# Design review: a nanobody against a bacterial YCII-related domain-containing protein

Target sequence, possibly one domain of the full protein: MKSTFVAISSASLNRDSSKGAREQPFWDEHAAFIDRLVDEGFILMGGPLVGEAGMPHGALLIVKAEDENEVREKLKNDPWFMRGILKLESVKRWEIFIDAKK

Starting nanobody (VHH): DVQLVESGGGLVQAGGSLRVSCAASGRTSDILSMGWFRQAPGKEREFVAAIKWITGRTYYADSVKGRFTISRDSAKNTVYLQMNSLKPEDTAVYYCAASDQFFGGKTYSEDKYNYWGQGTQVTVSS

Here is the predicted structure of the unmutated complex.
């Protein structure tokens, strides 16, 4: 049975903070990886977490998995994690108690 | 923003072939998917075909599988729809569409596409 998880990542040492996501090294490989996981139904939604002055501090993904280990195993193959563009900070099981869209 | 311009529509006899093109301009680096929709008179606009820009993966409506081929020329920011074995029911205005978001499953829902062309008429005579 699959649960919902929140995966939070942050910019890592090799990310160029002066450039957008598409200007980072290995963007095409990263985009293909994300697209595949979206197509598989693993990633439900996500995007950059932006801080003051609109600068990205990291990213948040909402994912479906059997457990936290599956989330970590699937995400570790992201070319941006492998190249030090992003770093996975946390994975938390998320139980929806408040859902105003229902 | 992104502007989309279709071309290549026209009149063709049933069983014939036609190729339509869509050129993107403006902030084209934002494009992650492009596709084609069509609308016949008195009908809802329906999905025809799509291509994921980075991977080149293609998707087709069941009604056009095996007859239509979507392709891209990344250097020209252009998507093509080759339509073979055309039928009178393929008559419609064909709209080019583009998306700047990732989305899963088939790319057939028009609400996933945020840039639209003006359309090009394709008429298939019997």
């Amino acid at each position: 049975m699959k649960s919902t998880f929140v995966a939070i990542s942050s910019a890592s040492l090799n990310r160029d903070s002066s450039k957008g996501a598409r200007e980072q090294p290995f963007w095409d490989e990263h985009a293909a990886f994300i697209d595949r996981l979206v197509d598989e139904g693993f990633i439900l939604m996500g995007g950059p977490l932006v801080g003051e002055a609109g600068m990205p501090h990291g990213a948040l993904l909402i994912v479906k998995a059997e457990d936290e280990n599956e989330v970590r195993e699937k995400l570790k193959n992201d070319p941006w994690f492998m190249r030090g563009i992003l770093k996975l900070e946390s994975v938390k099981r998320w139980e929806i108690f408040i859902d105003a869209k229902k | 923003d992104v502007q989309l311009v279709e071309s290549g529509g026209g009149l063709v006899q049933a069983g014939g072939s036609l190729r339509v093109s869509c050129a993107a301009s403006g902030r084209t680096s934002d494009i992650l998917s492009m596709g084609w929709f069509r609308q016949a008179p008195g009908k809802e606009r329906e999905f025809v075909a799509a291509i994921k820009w980075i991977t080149g993966r293609t998707y087709y409506a069941d009604s056009v599988k095996g007859r239509f081929t979507i392709s891209r020329d990344s250097a020209k920011n252009t998507v093509y729809l080759q339509m073979n074995s055309l039928k009178p029911e393929d008559t419609a205005v064909y709209y080019c569409a583009a998306s700047d978001q990732f989305f899963g499953g088939k790319t057939y829902s028009e609400d996933k596409y945020n840039y639209w062309g003006q359309g090009t008429q394709v008429t298939v005579s019997s």

The site on this YCII-related protein was a helical, largely acidic surface. The binder's CDR1 loop met target R22 through backbone hydrogen bonds from S29 and D30 and packing by L32. In CDR2, K52 formed salt bridges with target D35 and D39, R57 and Y59 also engaged target D39, and I54 and T55 lay against target D28, A31 and A32. From CDR3, F102 covered target W27, A31, I34 and D35.

All structures and outcomes here were computed, not measured. Numbering runs sequentially along each chain, without an antibody scheme. Each variant was built on the best design so far, called the baseline, and compared with it.

## F102->P and G105->R

With F102->P and G105->R in CDR3, the variant ranked lower and was dropped. It could not be placed reliably on the target. Proline removed the ring that had covered the patch around target W27, while arginine added bulk near target D39. Either could have been responsible.

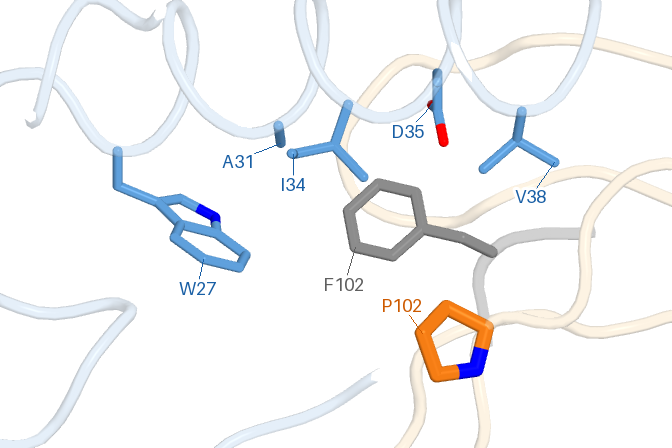
F102->P, with the old side chain gray, the new one orange, and target W27, A31, I34, D35 and V38 blue. In every panel, a dashed line is a polar contact in that particular model; only those that persist from model to model count as bonds in the text.

## T55->V, D100->Y and F103->L

Combining T55->V in CDR2 with D100->Y and F103->L in CDR3 gave higher predicted affinity and a new baseline. V55 kept the contact with target A32, whose methyl group may prefer a nonpolar neighbour. Position 100 had no stable contact before or after, though removing an aspartate may have eased repulsion from the acidic site. L103, like F103, only grazed the target. No single mutation could be credited.

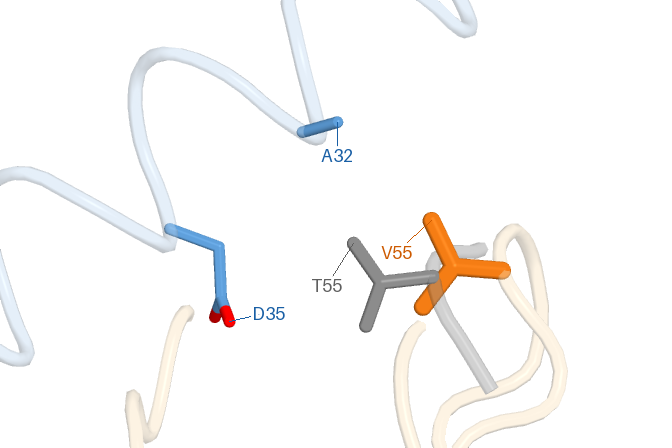
T55->V beside target A32 and D35.

## S29->V and S33->T

The CDR1 pair S29->V and S33->T was predicted to bind better and was carried forward. V29 retained the backbone hydrogen bond to target R22 and added packing against it, plausibly because arginine's long side chain offers nonpolar surface. Position 33 still made no lasting contact, while binder R27 gained a salt bridge with target E23.

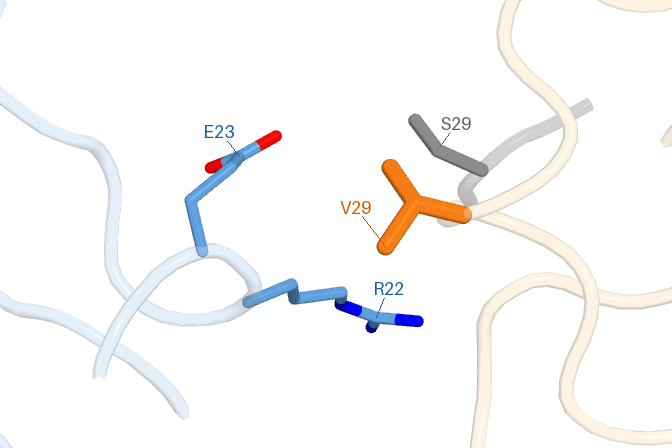
S29->V with target R22 and E23.

## L32->Y, Y59->H and F102->L

Predicted affinity was far lower after L32->Y, Y59->H and F102->L, one mutation in each CDR, so the baseline stood. L32 had rested against target R22, Y59 had brushed target D39, and F102 had covered the patch around target W27. No reliable binding arrangement emerged. Leucine may have covered that patch poorly, but its effect was not isolated.

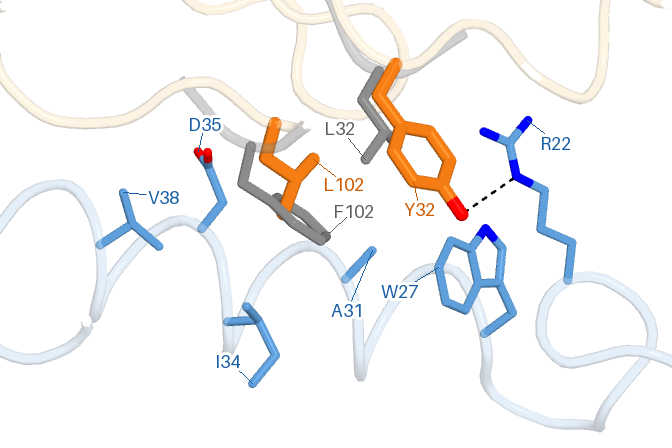
F102->L and L32->Y with target R22, W27, A31, I34, D35 and V38.

## K52->Y and G104->D

The variant carrying K52->Y in CDR2 and G104->D in CDR3 ranked far lower and was discarded. Its placement was uncertain. Tyrosine could not replace lysine's salt bridges to target D35 and D39, and aspartate brought negative charge to a position near target V38 and D39. Both mutations probably worsened the charge match.

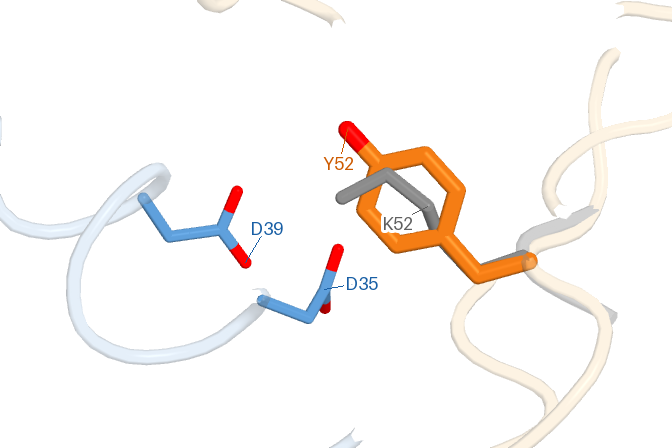
K52->Y, overlaid on the baseline's pose, with target D35 and D39.

## Y59->I and Y100->N

Y59->I in CDR2 and Y100->N in CDR3 left predicted affinity about the same and were not adopted. Position 59 lost its marginal contact with target D39, and binder K52 stopped packing against target D35. N100 preserved the backbone hydrogen bond that Y100 by then made to target R22, suggesting that this bond did not need the ring.

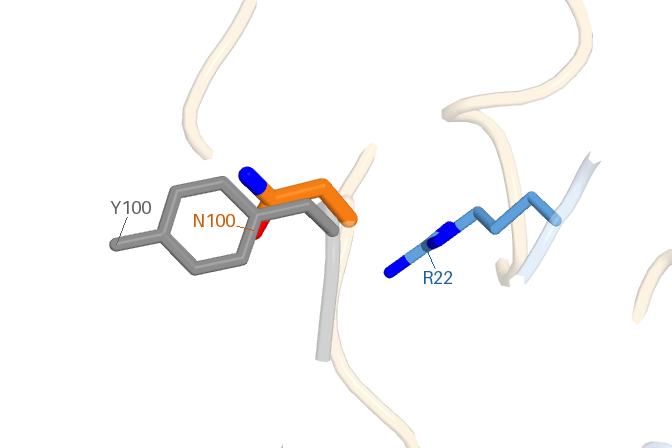
Y100->N next to target R22.

## I31->T, R57->Y and Y59->A

With I31->T in CDR1 and R57->Y and Y59->A in CDR2, the nanobody was predicted to bind far worse, and the baseline remained. No dependable complex was obtained. I31 had made no stable contact and Y59 very little, so losing the salt bridge from R57 to target D39 was a plausible, though unproven, cause.

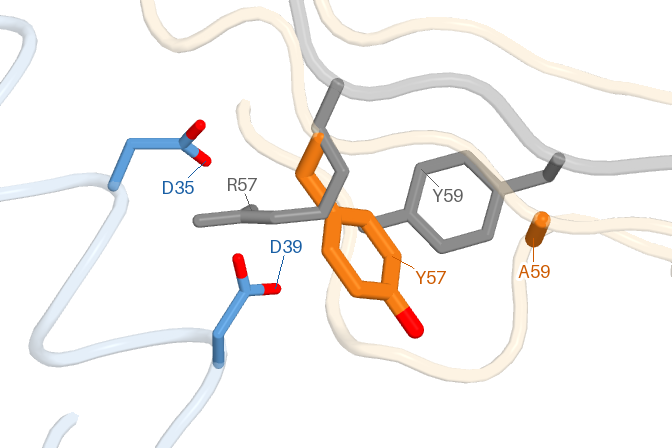
R57->Y and Y59->A with target D35 and D39.

## S109->I

The single CDR3 mutation S109->I ranked far higher and became the baseline. Neither serine nor isoleucine made a stable target contact, yet the interface changed. Binder L103 and G104 gained backbone hydrogen bonds to target D35, as did binder G105 to target D39. Meanwhile, K52 lost its packing against target D35 and its salt bridge to target D39, and V55 eased away from target A32.

Isoleucine may have favored a CDR3 shape that presented backbone groups to the aspartates, whose carboxylates are good hydrogen bond acceptors. The contacts did not reveal how.

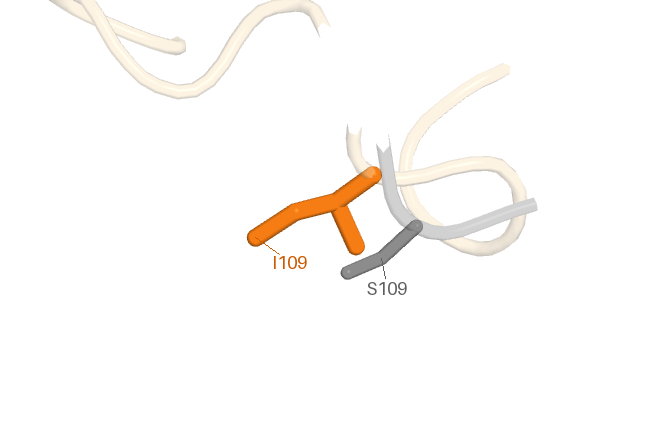
S109->I, with no target residue near enough to be drawn.

## L103->K

L103->K in CDR3 gave far lower predicted affinity and was rejected. Lysine merely skimmed target V38, the backbone bonds from positions 103 and 104 to target D35 disappeared, and F102 lost target W27. Binder K52 and V55 resumed their earlier contacts. Even on this acidic surface, added positive charge apparently could not offset the disturbed loop.

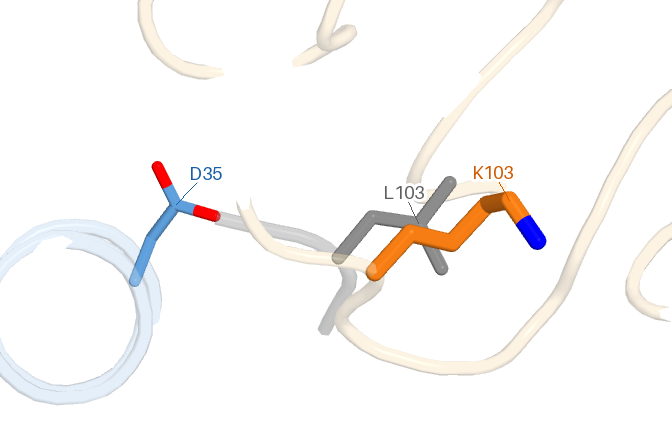
L103->K near target D35.

## R27->K and G105->I

R27->K in CDR1 together with G105->I in CDR3 ranked lower, and neither was kept. K27 failed to hold the salt bridge to target E23 despite retaining the charge. I105 packed against target D39 in place of a backbone bond, L103 and G104 lost their bonds to target D35, and F102 left target W27. The older K52 and V55 contacts returned, consistent with a branched side chain displacing CDR3.

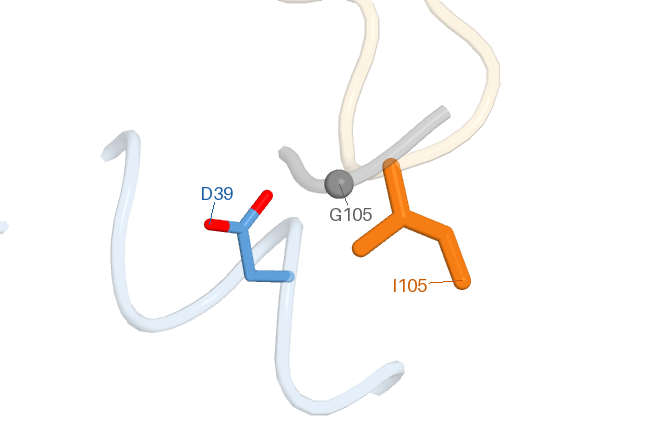
G105->I beside target D39.

## K52->R, E110->P and D111->S

The combination of K52->R in CDR2 with E110->P and D111->S in CDR3 was predicted to bind far worse and was set aside. R52 formed salt bridges with target D35 and D39 and hydrogen bonded to the D35 backbone, while binder R57 regained target D39. However, L103 and G104 lost their backbone bonds to target D35. Positions 110 and 111 stayed out of contact, so they may have reshaped CDR3 indirectly, or the larger arginine may have competed with it.

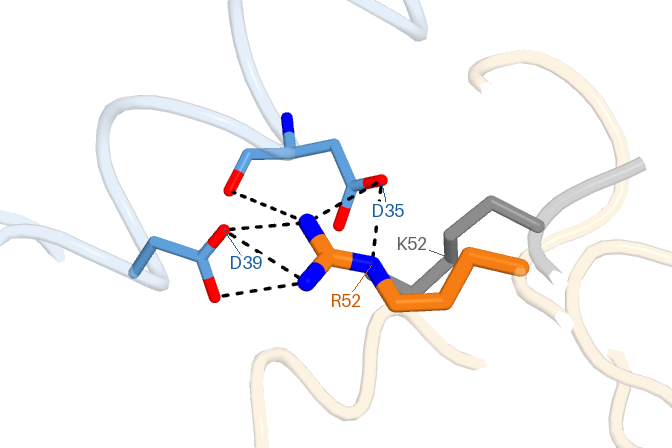
K52->R with target D35 and D39.

## G104->D

On its own, G104->D in CDR3 ranked far lower, leaving the baseline unchanged. D104 only brushed target V38 and D39, and the backbone bonds from binder positions 103–105 were all lost, while K52 and V55 recovered their older contacts. Charge repulsion was a likely contributor, as was losing glycine's small size and flexibility.

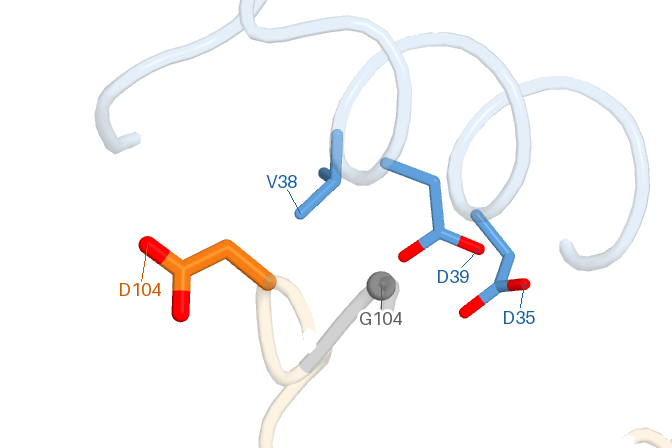
G104->D with target D35, V38 and D39.

## V29->Y and G104->H

Predicted affinity was far lower with V29->Y in CDR1 and G104->H in CDR3, and both were dropped. Y29 extended its packing from target R22 to E23, but binder R27 lost its salt bridge there. H104 lay against target V38 and D39 and hydrogen bonded to the V38 backbone. The baseline's backbone bonds from positions 103–105 again gave way to the older CDR2 contacts. Since histidine is mostly neutral, this suggested that position 104 needed glycine for reasons beyond charge.

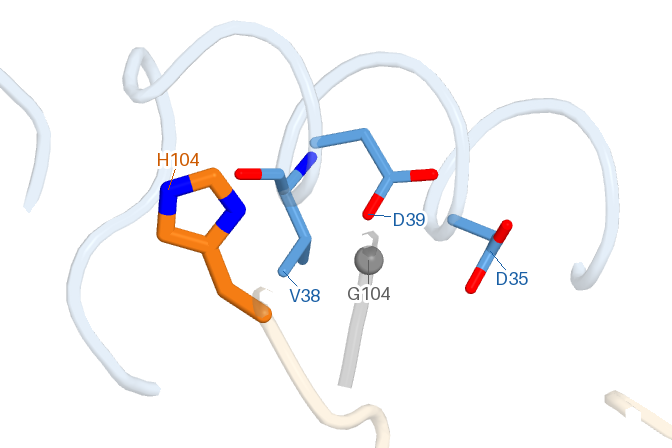
G104->H among target D35, V38 and D39.

## R27->E and I54->V

The variant with R27->E in CDR1 and I54->V in CDR2 was predicted to bind worse and was not retained. Reversing the charge removed the salt bridge to target E23, and binder V29 no longer rested against target R22. V54 still touched target D28, which made the CDR1 mutation the likelier cause.

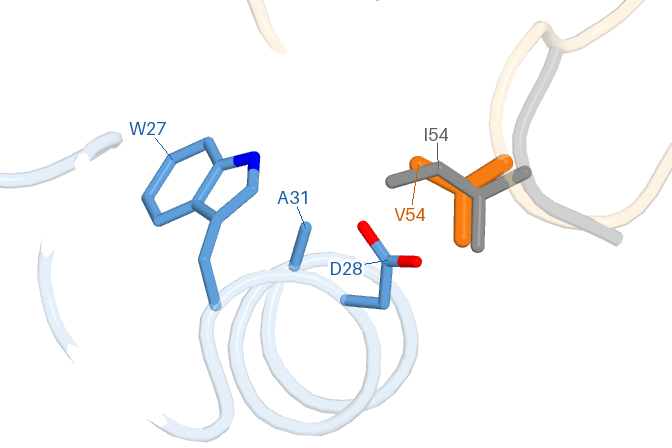
I54->V with target W27, D28 and A31.

## I54->Y and L103->F

Pairing I54->Y in CDR2 with the CDR3 reversion L103->F ranked far lower, so the baseline held. Y54 reached beyond target D28 to A31, A32 and D35, hydrogen bonding to the last. F103 kept its backbone bond to target D35, and V29 regained one to target R22. These richer contacts did not explain the decline.

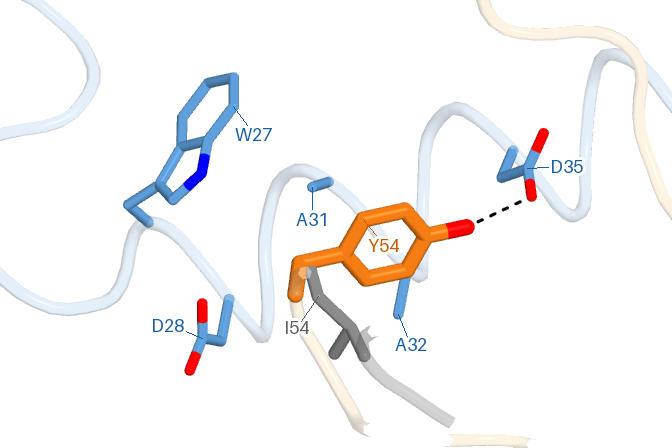
I54->Y with target W27, D28, A31, A32 and D35.

## R27->Y

R27->Y in CDR1 ranked about level with the baseline, which kept its arginine. Tyrosine replaced the salt bridge to target E23 with a hydrogen bond. A polar side chain able to reach that glutamate therefore seemed sufficient, even without positive charge.

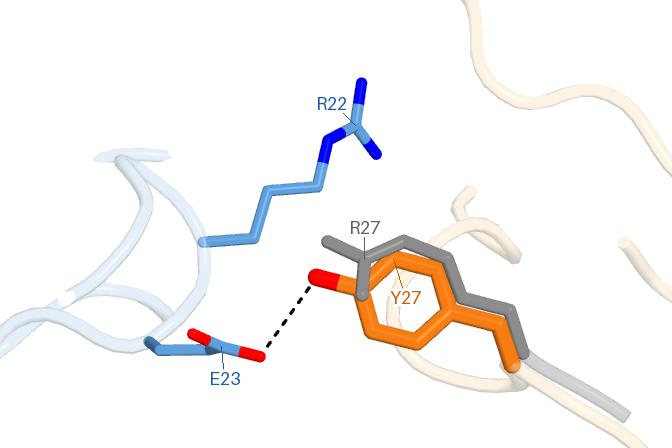
R27->Y near target R22 and E23.

## V55->G and F102->Y

V55->G in CDR2 and F102->Y in CDR3 produced far lower predicted affinity and were discarded. The variant had no trustworthy position on the target. V55 had only grazed target A32, whereas F102 had covered the mostly nonpolar patch around target W27. An added hydroxyl may have fitted poorly there, although glycine could also have loosened CDR2.

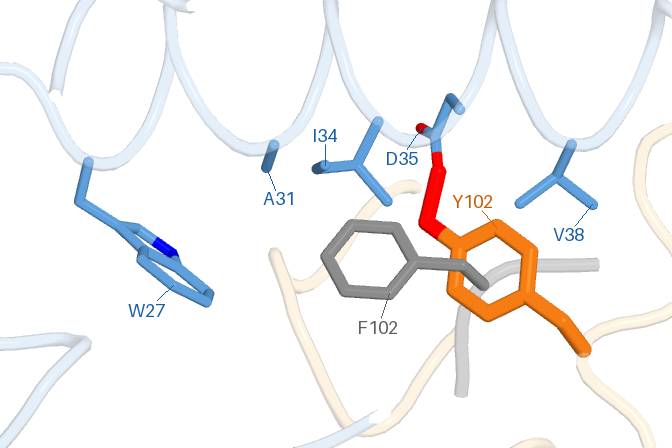
F102->Y with target W27, A31, I34, D35 and V38.

## The resulting design

The best design was the baseline established by S109->I, which also carried S29->V, S33->T, T55->V, D100->Y and F103->L. It ranked far higher than the starting nanobody, and its interface was predicted with confidence.

Final sequence: DVQLVESGGGLVQAGGSLRVSCAASGRTVDILTMGWFRQAPGKEREFVAAIKWIVGRTYYADSVKGRFTISRDSAKNTVYLQMNSLKPEDTAVYYCAASYQFLGGKTYIEDKYNYWGQGTQVTVSS

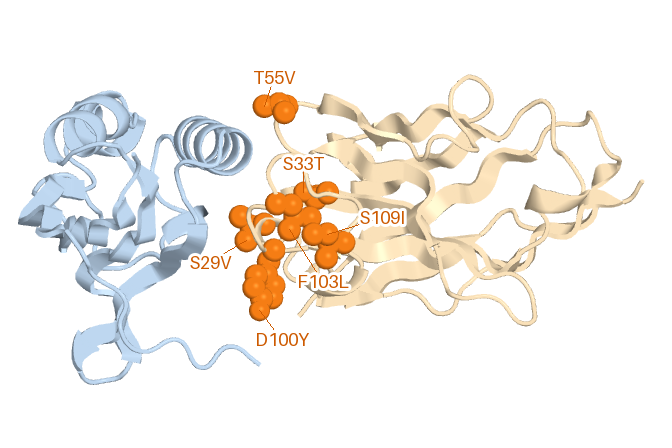
The whole final complex, with the target pale blue, the binder pale orange and side chains that differ from the start as orange spheres.

## What this target wants from a binder

The predictions favored a CDR3 that laid F102 across target W27, A31, I34 and D35 and offered the backbone of L103, G104 and G105 to target D35 and D39. Isoleucine at 109 appeared to support this arrangement indirectly. Every variant that broke these backbone bonds ranked lower. So did every variant replacing F102, although each carried other mutations.

Around that core, the favored binder paired K52 with target D35 and placed aliphatic I54 against target D28. It held target R22 with nonpolar V29 and L32 and backbone bonds from D30 and Y100, and reached target E23 with arginine or tyrosine at position 27.

The predictions argued against lysine at binder position 103, replacing the glycines at 104 and 105, and placing acidic side chains near the target's carboxylates. Extra CDR2 salt bridges or packing never made up for losing the CDR3 backbone bonds.